Fitting a minibinder to a cyanovirin-containing protein

An exposed tryptophan, a glutamate, an arginine and a stretch of open backbone all ask for different things from a partner. Aromatic rings suit nonpolar cover, charges need water or an opposite charge, and backbone groups need hydrogen bonds at the proper angle. This site on a cyanovirin-containing protein from Alphaproteobacteria presents all of them to an 86-residue minibinder. Every structure and binding outcome here is a computed prediction, not a laboratory measurement.

The target sequence is MRNILFAASAAMVFAATAGTPAFANSTFPYTCSNTSFEWNASGQPTIQSTCLQANGSPHATSLVLMGISNQNGRLTQGTGASTFQQSCGSIKILIDGPIVTLSAYCRSSSGSNQPTSLSLNNIGNMNGNLTQQ

The starting binder is DELAELKERALAALRAAKAGEARIRFFPYSDEDARLQVVVTDPDGDREVFNLFVRNPERDGDTLRLEVDIGPETHVFTLDADQLEQ

Modelled complex:
Amino acid sequence: MRNILFAASAAMVFAATAGTPAFANSTFPYTCSNTSFEWNASGQPTIQSTCLQANGSPHATSLVLMGISNQNGRLTQGTGASTFQQSCGSIKILIDGPIVTLSAYCRSSSGSNQPTSLSLNNIGNMNGNLTQQ
Amino acid sequence: DELAELKERALAALRAAKAGEARIRFFPYSDEDARLQVVVTDPDGDREVFNLFVRNPERDGDTLRLEVDIGPETHVFTLDADQLEQ
């Protein structure tokens, strides 16, 4: 059972190409643990986590997820406030190394709940605080 | 099967909540829709969080009847209404 705190050096191999967000990553999983999706006191969708500060101390932190909507049963990234929480359930965060995925069942126009996922990109840990970069 | 695992774990979490063995947060959105969060903490201190959509919450005396969406399915679930009051 190995601690992965030492493996934070994967910032090299993507060249952005216009129009296709292929495997944009989030770095916070390397220094954060106990990450989950939760609604905050205002009912906004958030990521909650415990992240290491620069001094090594753990710090509880959260980040409001912005711009995510349900488009006919599919999670879609846009701008502004998220609305997907109004018609999606079974919501969770899946983490596989630097790949962070929002997973849910979202209502389609036919009324059925369909499985869908969305990559959560460019989220990092800045001195114990989740930040959108 | 990912759906079978989701159902098994979500139903177990709801049973734990009914037994007072898990924390529940309930977020009404309208008269007809709500969100339910169940947090299960295992003996090792690890948390598992279930964020579920709820339809048509109804109070019937001391109980609250919820139609809880788990994946593509809807399950009727009841719990003591006092569990949601703080």

The binder meets the target mainly with its strands. Its Phe27, Arg35 and Gln37 gather around target Trp39, while its third strand runs past target Glu38 and the loop from Cys88 to Ile91. Each mutant is made from the reference, meaning the best design so far, and every edited residue belongs to the binder.

The first mutant has lysine in place of Asn51 and valine in place of Phe53. What follows is a large predicted impairment of binding. In the reference, these third-strand residues work side by side: Asn51 hydrogen-bonds to the backbone of target Phe37 and Ile91, and Phe53 lies against target Gln86 and Cys88. The mutant has no reliable placement on the target. A long, charged lysine may fit poorly here, and valine offers less surface than a ring.

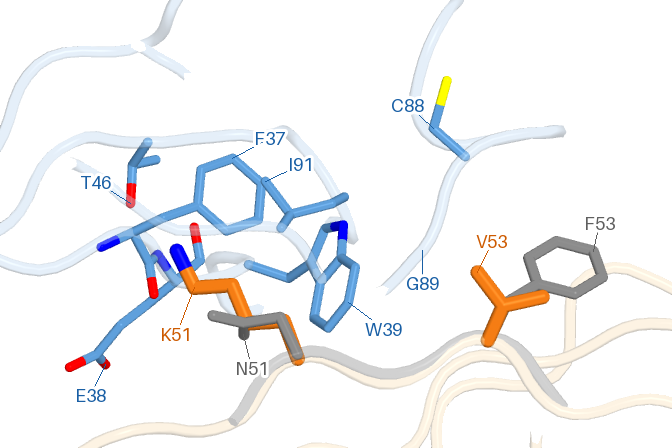
Lysine at 51 and valine at 53, overlaid on the reference pose near target Phe37, Trp39 and Cys88, with old side chains gray, new ones orange and target residues blue. Only one of the repeated predictions is pictured each time, with dashes for its possible hydrogen bonds; some don't hold up in repeat predictions, and the text doesn't count them.

The binder with valine in place of Ile24 and leucine in place of Ala81 is a stronger predicted hit than the reference. Position 24 is in the first strand and 81 is in a loop, and neither keeps a steady contact with the target before or after. The contacts do not explain the gain. Both edits carry forward into the new reference.

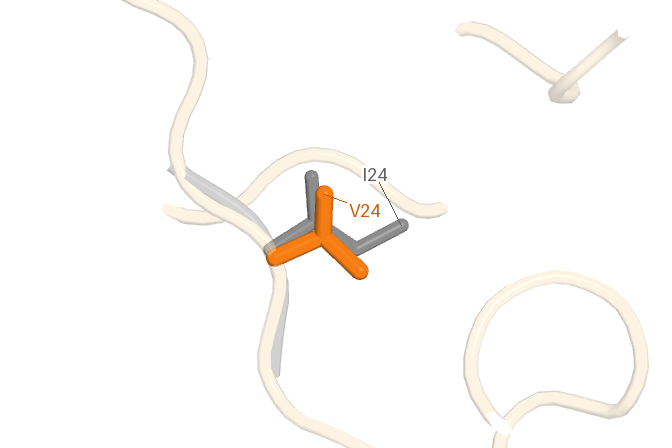
Valine in place of Ile24, with no target residue near enough to draw.

With asparagine in place of Val49 and glutamine in place of Leu52, binding is expected to be greatly reduced. On the third strand, Val49 rests against target Ser36 and Glu38, while Leu52 only grazes target Trp39 and Ser90. No convincing complex emerges for the mutant. Making both side chains polar may unsettle the strand itself.

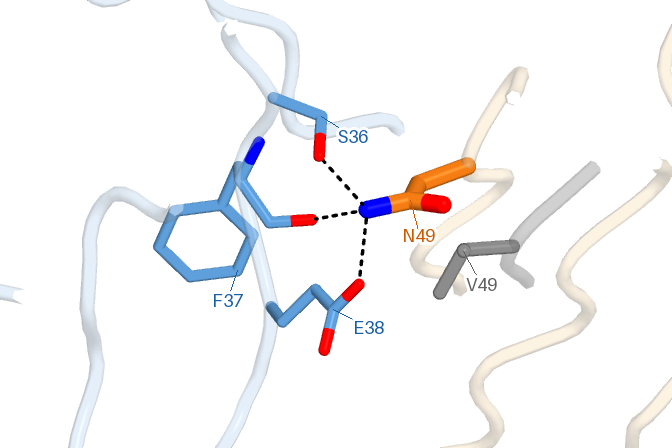
Asparagine in place of Val49, beside target Ser36, Phe37 and Glu38.

For predicted binding, proline in place of Asn51 together with alanine in place of Asp82 is beneficial. Proline has neither a side-chain amide nor a backbone NH, and the hydrogen bonds to target Phe37 and Ile91 disappear. Its ring sits against target Phe37, Trp39 and now Ile91, and the backbone bond to target Ser90 survives. Elsewhere, binder Phe27 reaches target Gly43, and binder Arg35 bonds to that glycine's backbone and touches target Gln85, while binder Val49 leaves target Ser36.

A compact nonpolar ring plausibly suits this hydrophobic patch. Loop position 82 has no steady target contact in either form, but the edits arrive together, so neither can claim the gain. Both join the reference.

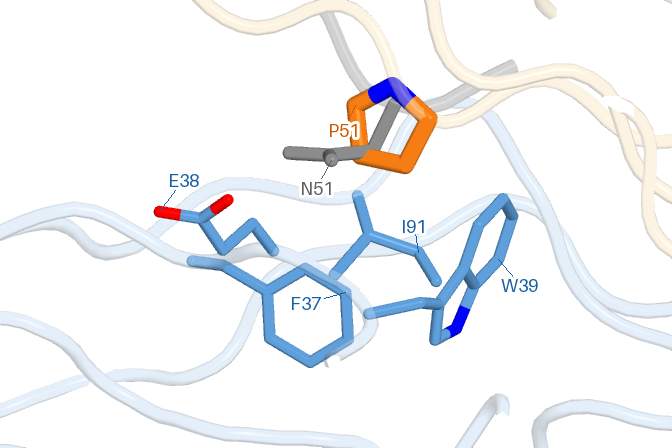
Proline in place of Asn51, near target Phe37, Glu38, Trp39 and Ile91.

The binder next takes threonine in place of Phe53 and serine in place of Asp69. Modelled binding is severely impaired. Phe53 spans target Gln86, Ser87, Cys88 and Arg107, whereas threonine reaches only Cys88, though it adds a bond to that residue's backbone. On the fifth strand, serine loses the hydrogen bond from Asp69 to target Asn113. Binder Pro51 also loses its hold on target Ser90 and Ile91, and binder Gly71 its bond to Asn113, suggesting that the smaller side chains loosen the whole region.

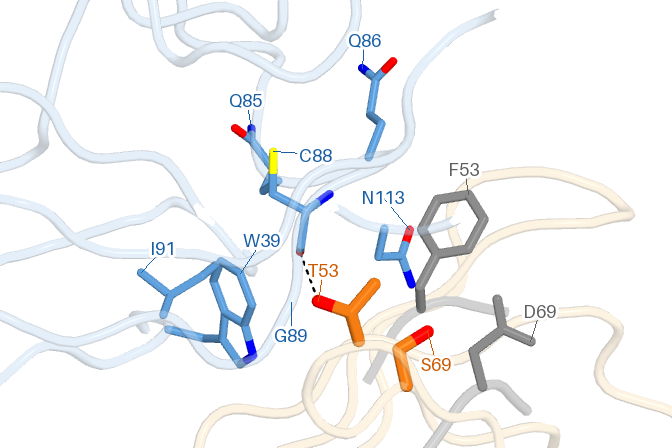
Threonine at 53 and serine at 69, with target Gln86, Cys88 and Asn113.

A mutant with tryptophan in place of Gln37 and valine in place of Pro51 is a far weaker predicted hit than the reference. Gln37, on the second strand, lies along target Glu38 and Trp39 and bonds to the latter's backbone. The mutant cannot be placed with confidence. An indole may crowd that spot, and valine, although nonpolar, does not constrain the backbone as proline does.

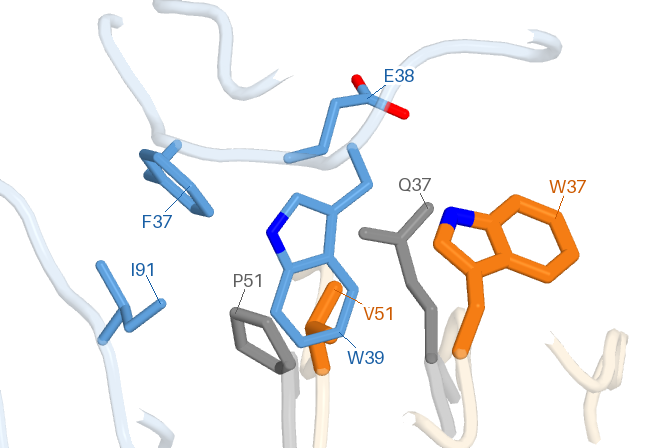
Tryptophan at 37 and valine at 51, overlaid on the reference pose by target Phe37, Glu38, Trp39 and Ile91.

With histidine in place of Glu48 and alanine in place of Val54, computed binding is reduced. Neither third-strand position holds a steady target contact in either design, so the contacts offer no explanation. Alanine favors strands less than valine does, which might matter indirectly.

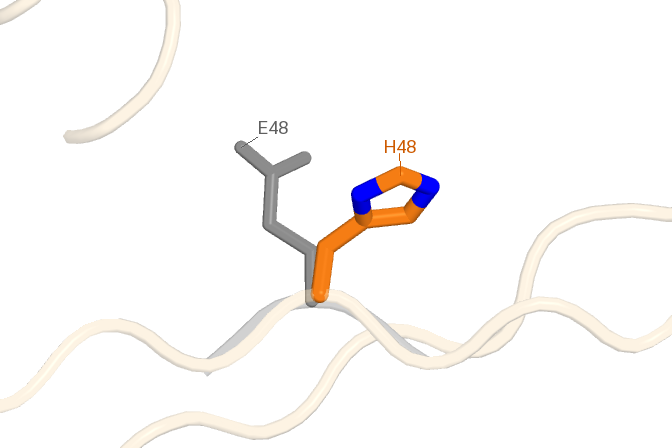
Histidine in place of Glu48, with no target residue close enough to show.

For modelled binding, lysine in place of Arg25 with histidine in place of Leu52 is strongly detrimental. Arg25, on the first strand, brushes target Ala41, and lysine does not. Leu52 skims target Trp39, Gly89 and Ser90, and histidine keeps only the first. Such faint contacts hardly account for the drop, so the binder's own packing may be involved.

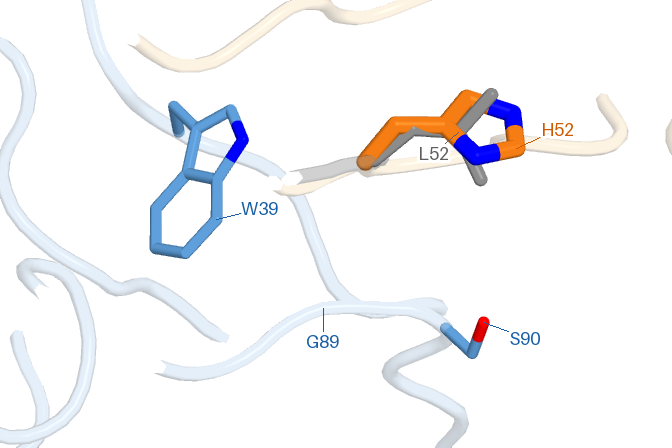
Histidine in place of Leu52, near target Trp39, Gly89 and Ser90.

Another mutant puts phenylalanine in place of Pro51 and tryptophan in place of Gly71. The predicted result is a large impairment. In the reference, Pro51 nestles against the target's hydrophobic patch, and the loop backbone at Gly71 bonds to target Ser90 and Asn113. The mutant finds no dependable binding position, perhaps because neither close approach has room for an aromatic ring.

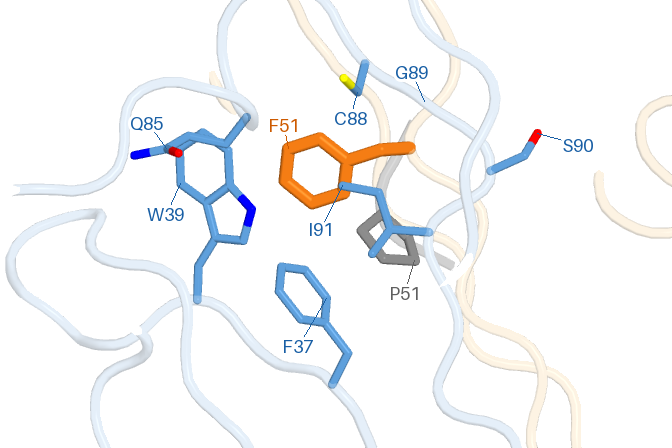
Phenylalanine in place of Pro51, among target Phe37, Trp39, Ser90 and Ile91.

The binder with arginine in place of Gln37 and aspartate in place of Arg55 is modelled as a much weaker hit. Third-strand Arg55 sits near target Arg107, so reversing its charge looks attractive. But it also hydrogen-bonds to target Asn113 and the backbone of Gly111, which a short aspartate probably cannot reach. Replacing Gln37 risks the bond to target Trp39 too. With no trustworthy pose, the cause stays open.

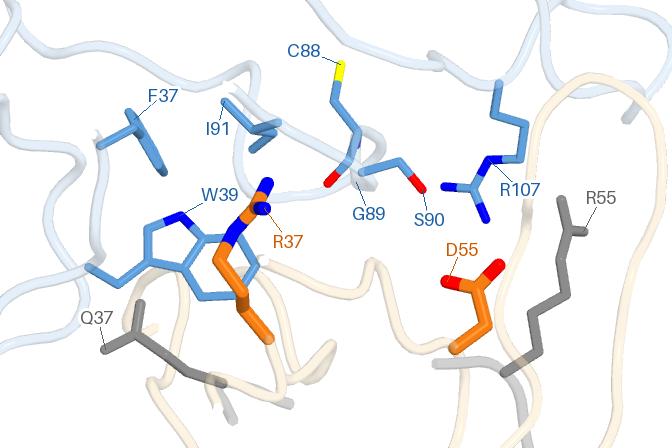
Arginine at 37 and aspartate at 55, overlaid on the reference pose with target Trp39 and Arg107.

With lysine in place of Arg35 and isoleucine in place of Leu52, predicted binding falls steeply. Second-strand Arg35 lies against target Trp39 and Gln85 and bonds to the Gly43 backbone, while Leu52 touches the target only lightly. Both edits look conservative, yet the mutant's placement is uncertain. Lysine keeps the charge but lacks the flat guanidinium group that suits an indole, and isoleucine's branching may disturb the third strand.

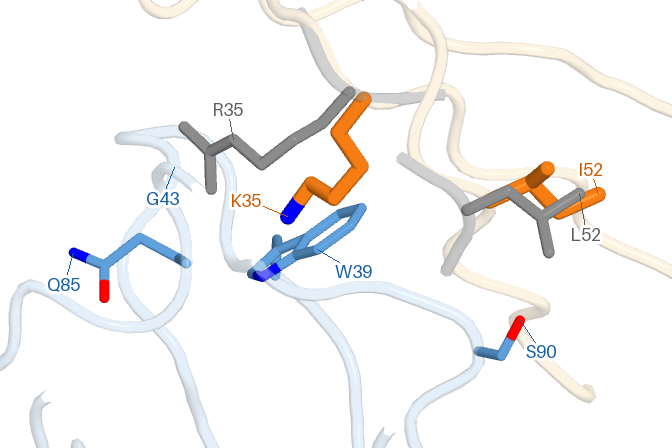
Lysine at 35 and isoleucine at 52, overlaid on the reference pose near target Trp39, Gly43, Gln85 and Ser90.

For computed binding, histidine in place of Leu6 plus tryptophan in place of Asp69 is highly detrimental. Leu6, in the first helix, touches target Ser90. Histidine keeps that contact, adds a hydrogen bond there and reaches target Lys92. Tryptophan leans on target Arg107 and Asn113 but gives up the aspartate's hydrogen bond to Asn113. The added contacts may not repay the loss of that bond or of a negative charge near Arg107.

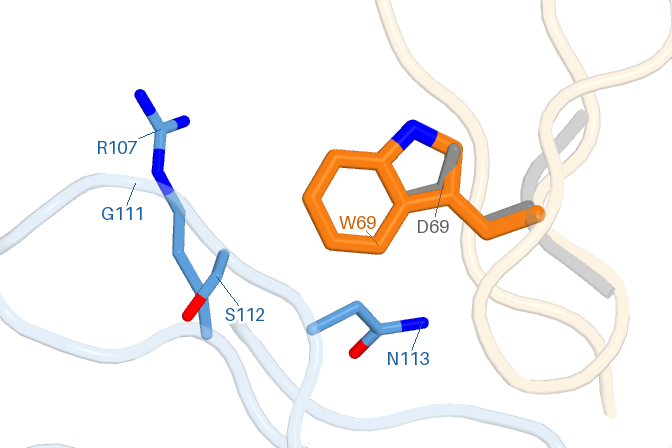
Tryptophan in place of Asp69, beside target Arg107, Gly111, Ser112 and Asn113.

The binder is next given methionine in place of Arg47 and alanine in place of Gly71. Predicted binding suffers badly. Third-strand Arg47 forms a salt bridge with target Glu38, which neutral methionine cannot make. Alanine's methyl group could also distort the loop that bonds to target Ser90 and Asn113. No reliable complex is available to separate these possibilities.

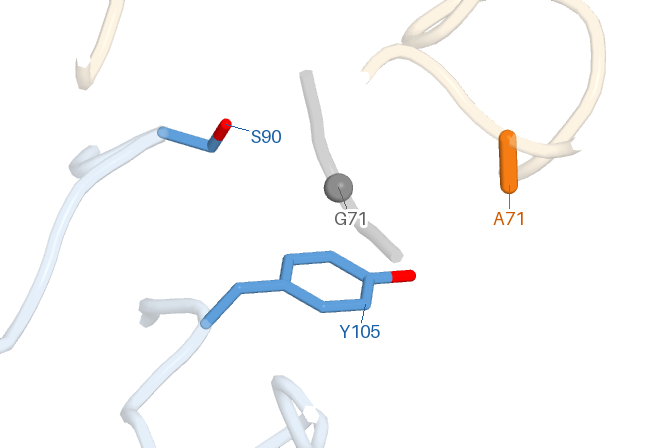
Alanine in place of Gly71, overlaid on the reference pose by target Ser90 and Tyr105.

A mutant with tyrosine in place of Leu36 and alanine in place of Gln37 is expected to be a far weaker hit. On the second strand, Leu36 scarcely meets target Trp39, while Gln37 both lies against it and bonds to its backbone. The mutant has no well-defined pose. Alanine removes the amide, and the larger tyrosine may strain the binder's fold.

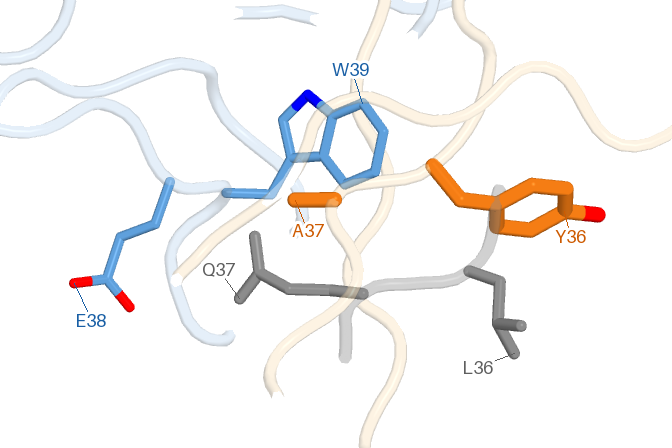
Tyrosine at 36 and alanine at 37, overlaid on the reference pose next to target Glu38 and Trp39.

With glycine in place of Arg47 and valine in place of Asp69, modelled binding is sharply reduced. The new residues can supply neither the salt bridge to target Glu38 nor the side-chain hydrogen bond to target Asn113. Removing both polar links may be why no credible bound arrangement appears.

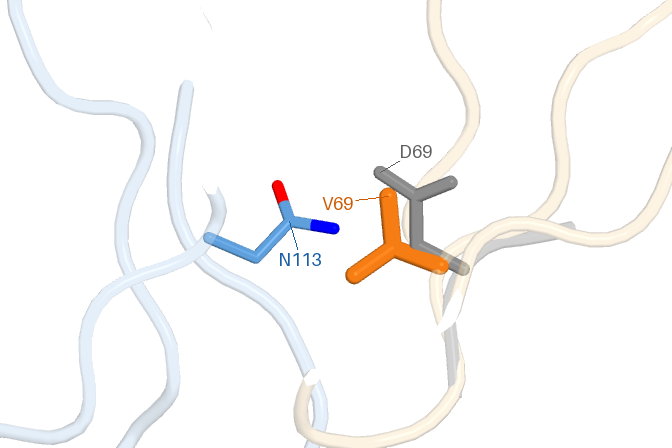
Valine in place of Asp69, near target Asn113.

For predicted binding, alanine in place of Val49 with leucine in place of Asp69 is very damaging. Alanine still touches target Glu38, and leucine rests on target Asn113 without hydrogen-bonding to it. Binder Phe27 gains contact with target Ser42, while binder Pro51 picks up target Glu38 but loses Ile91 and the backbone bond to Ser90. The binder appears to slip away from the target loop.

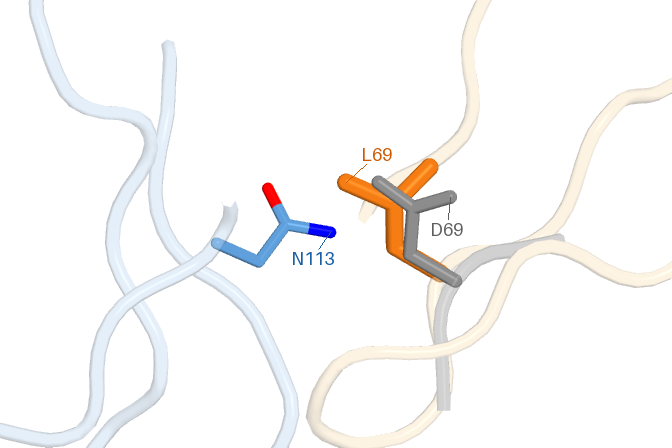
Leucine in place of Asp69, near target Asn113.

The binder is changed by arginine in place of Phe27 and tryptophan in place of Arg35. What follows is a large computed loss of binding. In the reference, first-strand Phe27 and second-strand Arg35 both contact target Trp39 and Gly43. The mutant still offers an aromatic ring and an arginine, yet cannot be positioned reliably, which suggests that their arrangement matters.

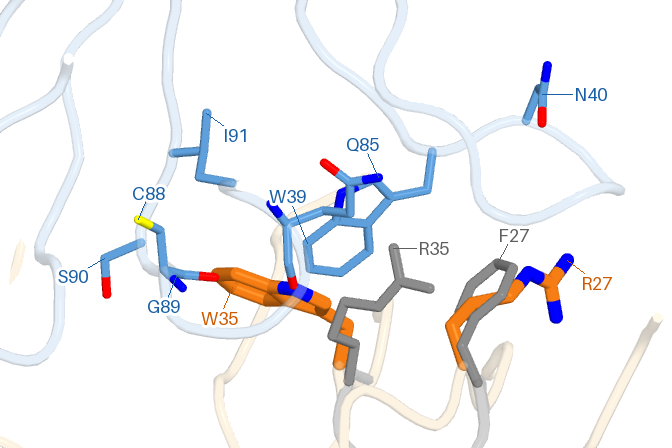
Arginine at 27 and tryptophan at 35, overlaid on the reference pose near target Trp39, Asn40 and Gln85.

The binder with isoleucine in place of Leu6 and tyrosine in place of Pro72 is a much weaker predicted hit than the reference. Isoleucine loses target Ser90 and only grazes Lys92. Tyrosine keeps the proline's contact with target Tyr105 and adds Pro115. That extra surface may come at the cost of loop rigidity beside binder Gly71, though the helix edit could equally be responsible.

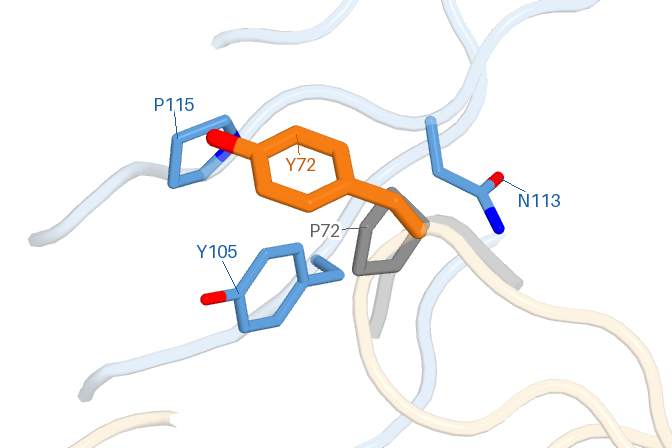
Tyrosine in place of Pro72, with target Tyr105, Asn113 and Pro115.

The best design overall is the fourth mutant, which carries valine in place of Ile24, proline in place of Asn51, leucine in place of Ala81 and alanine in place of Asp82. It is predicted to bind far better than the start, and its interface is modelled with confidence.

Its sequence is DELAELKERALAALRAAKAGEARVRFFPYSDEDARLQVVVTDPDGDREVFPLFVRNPERDGDTLRLEVDIGPETHVFTLDLAQLEQ

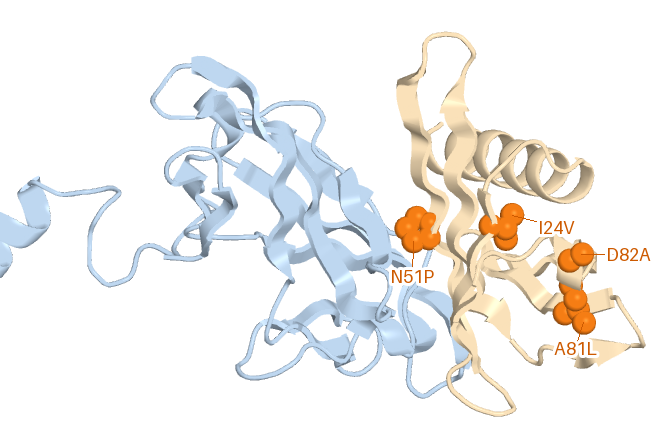
The whole final complex, with the target pale blue, the binder pale orange and side chains that differ from the start as orange spheres.

The predictions favor a binder that surrounds target Trp39 and stays close to the Ser90 loop. That means a compact proline at binder position 51, against target Phe37, Trp39 and Ile91, with an aromatic ring at 27, an arginine at 35 and a glutamine at 37 completing the tryptophan's surroundings. A broad phenylalanine at 53 covers target Gln86 to Cys88, and binder Tyr29 also bonds to Gln86.

Around that center, the favored design pairs binder Arg47 with target Glu38, binder Asp33 with target Arg107, and binder Arg55 and Asp69 with target Asn113. Its Gly71 and Pro72 bring a loop against target Ser90 and Tyr105. Because the edits come in pairs, individual preferences remain inferences, but every mutant that replaces binder Arg35, Gln37, Arg47, Val49, Leu52, Phe53, Asp69 or Gly71 fares far worse. The predictions discourage trading polar links for bulk, forcing large rings into close approaches, and assuming that a strand residue is free to change because it has little contact with the target.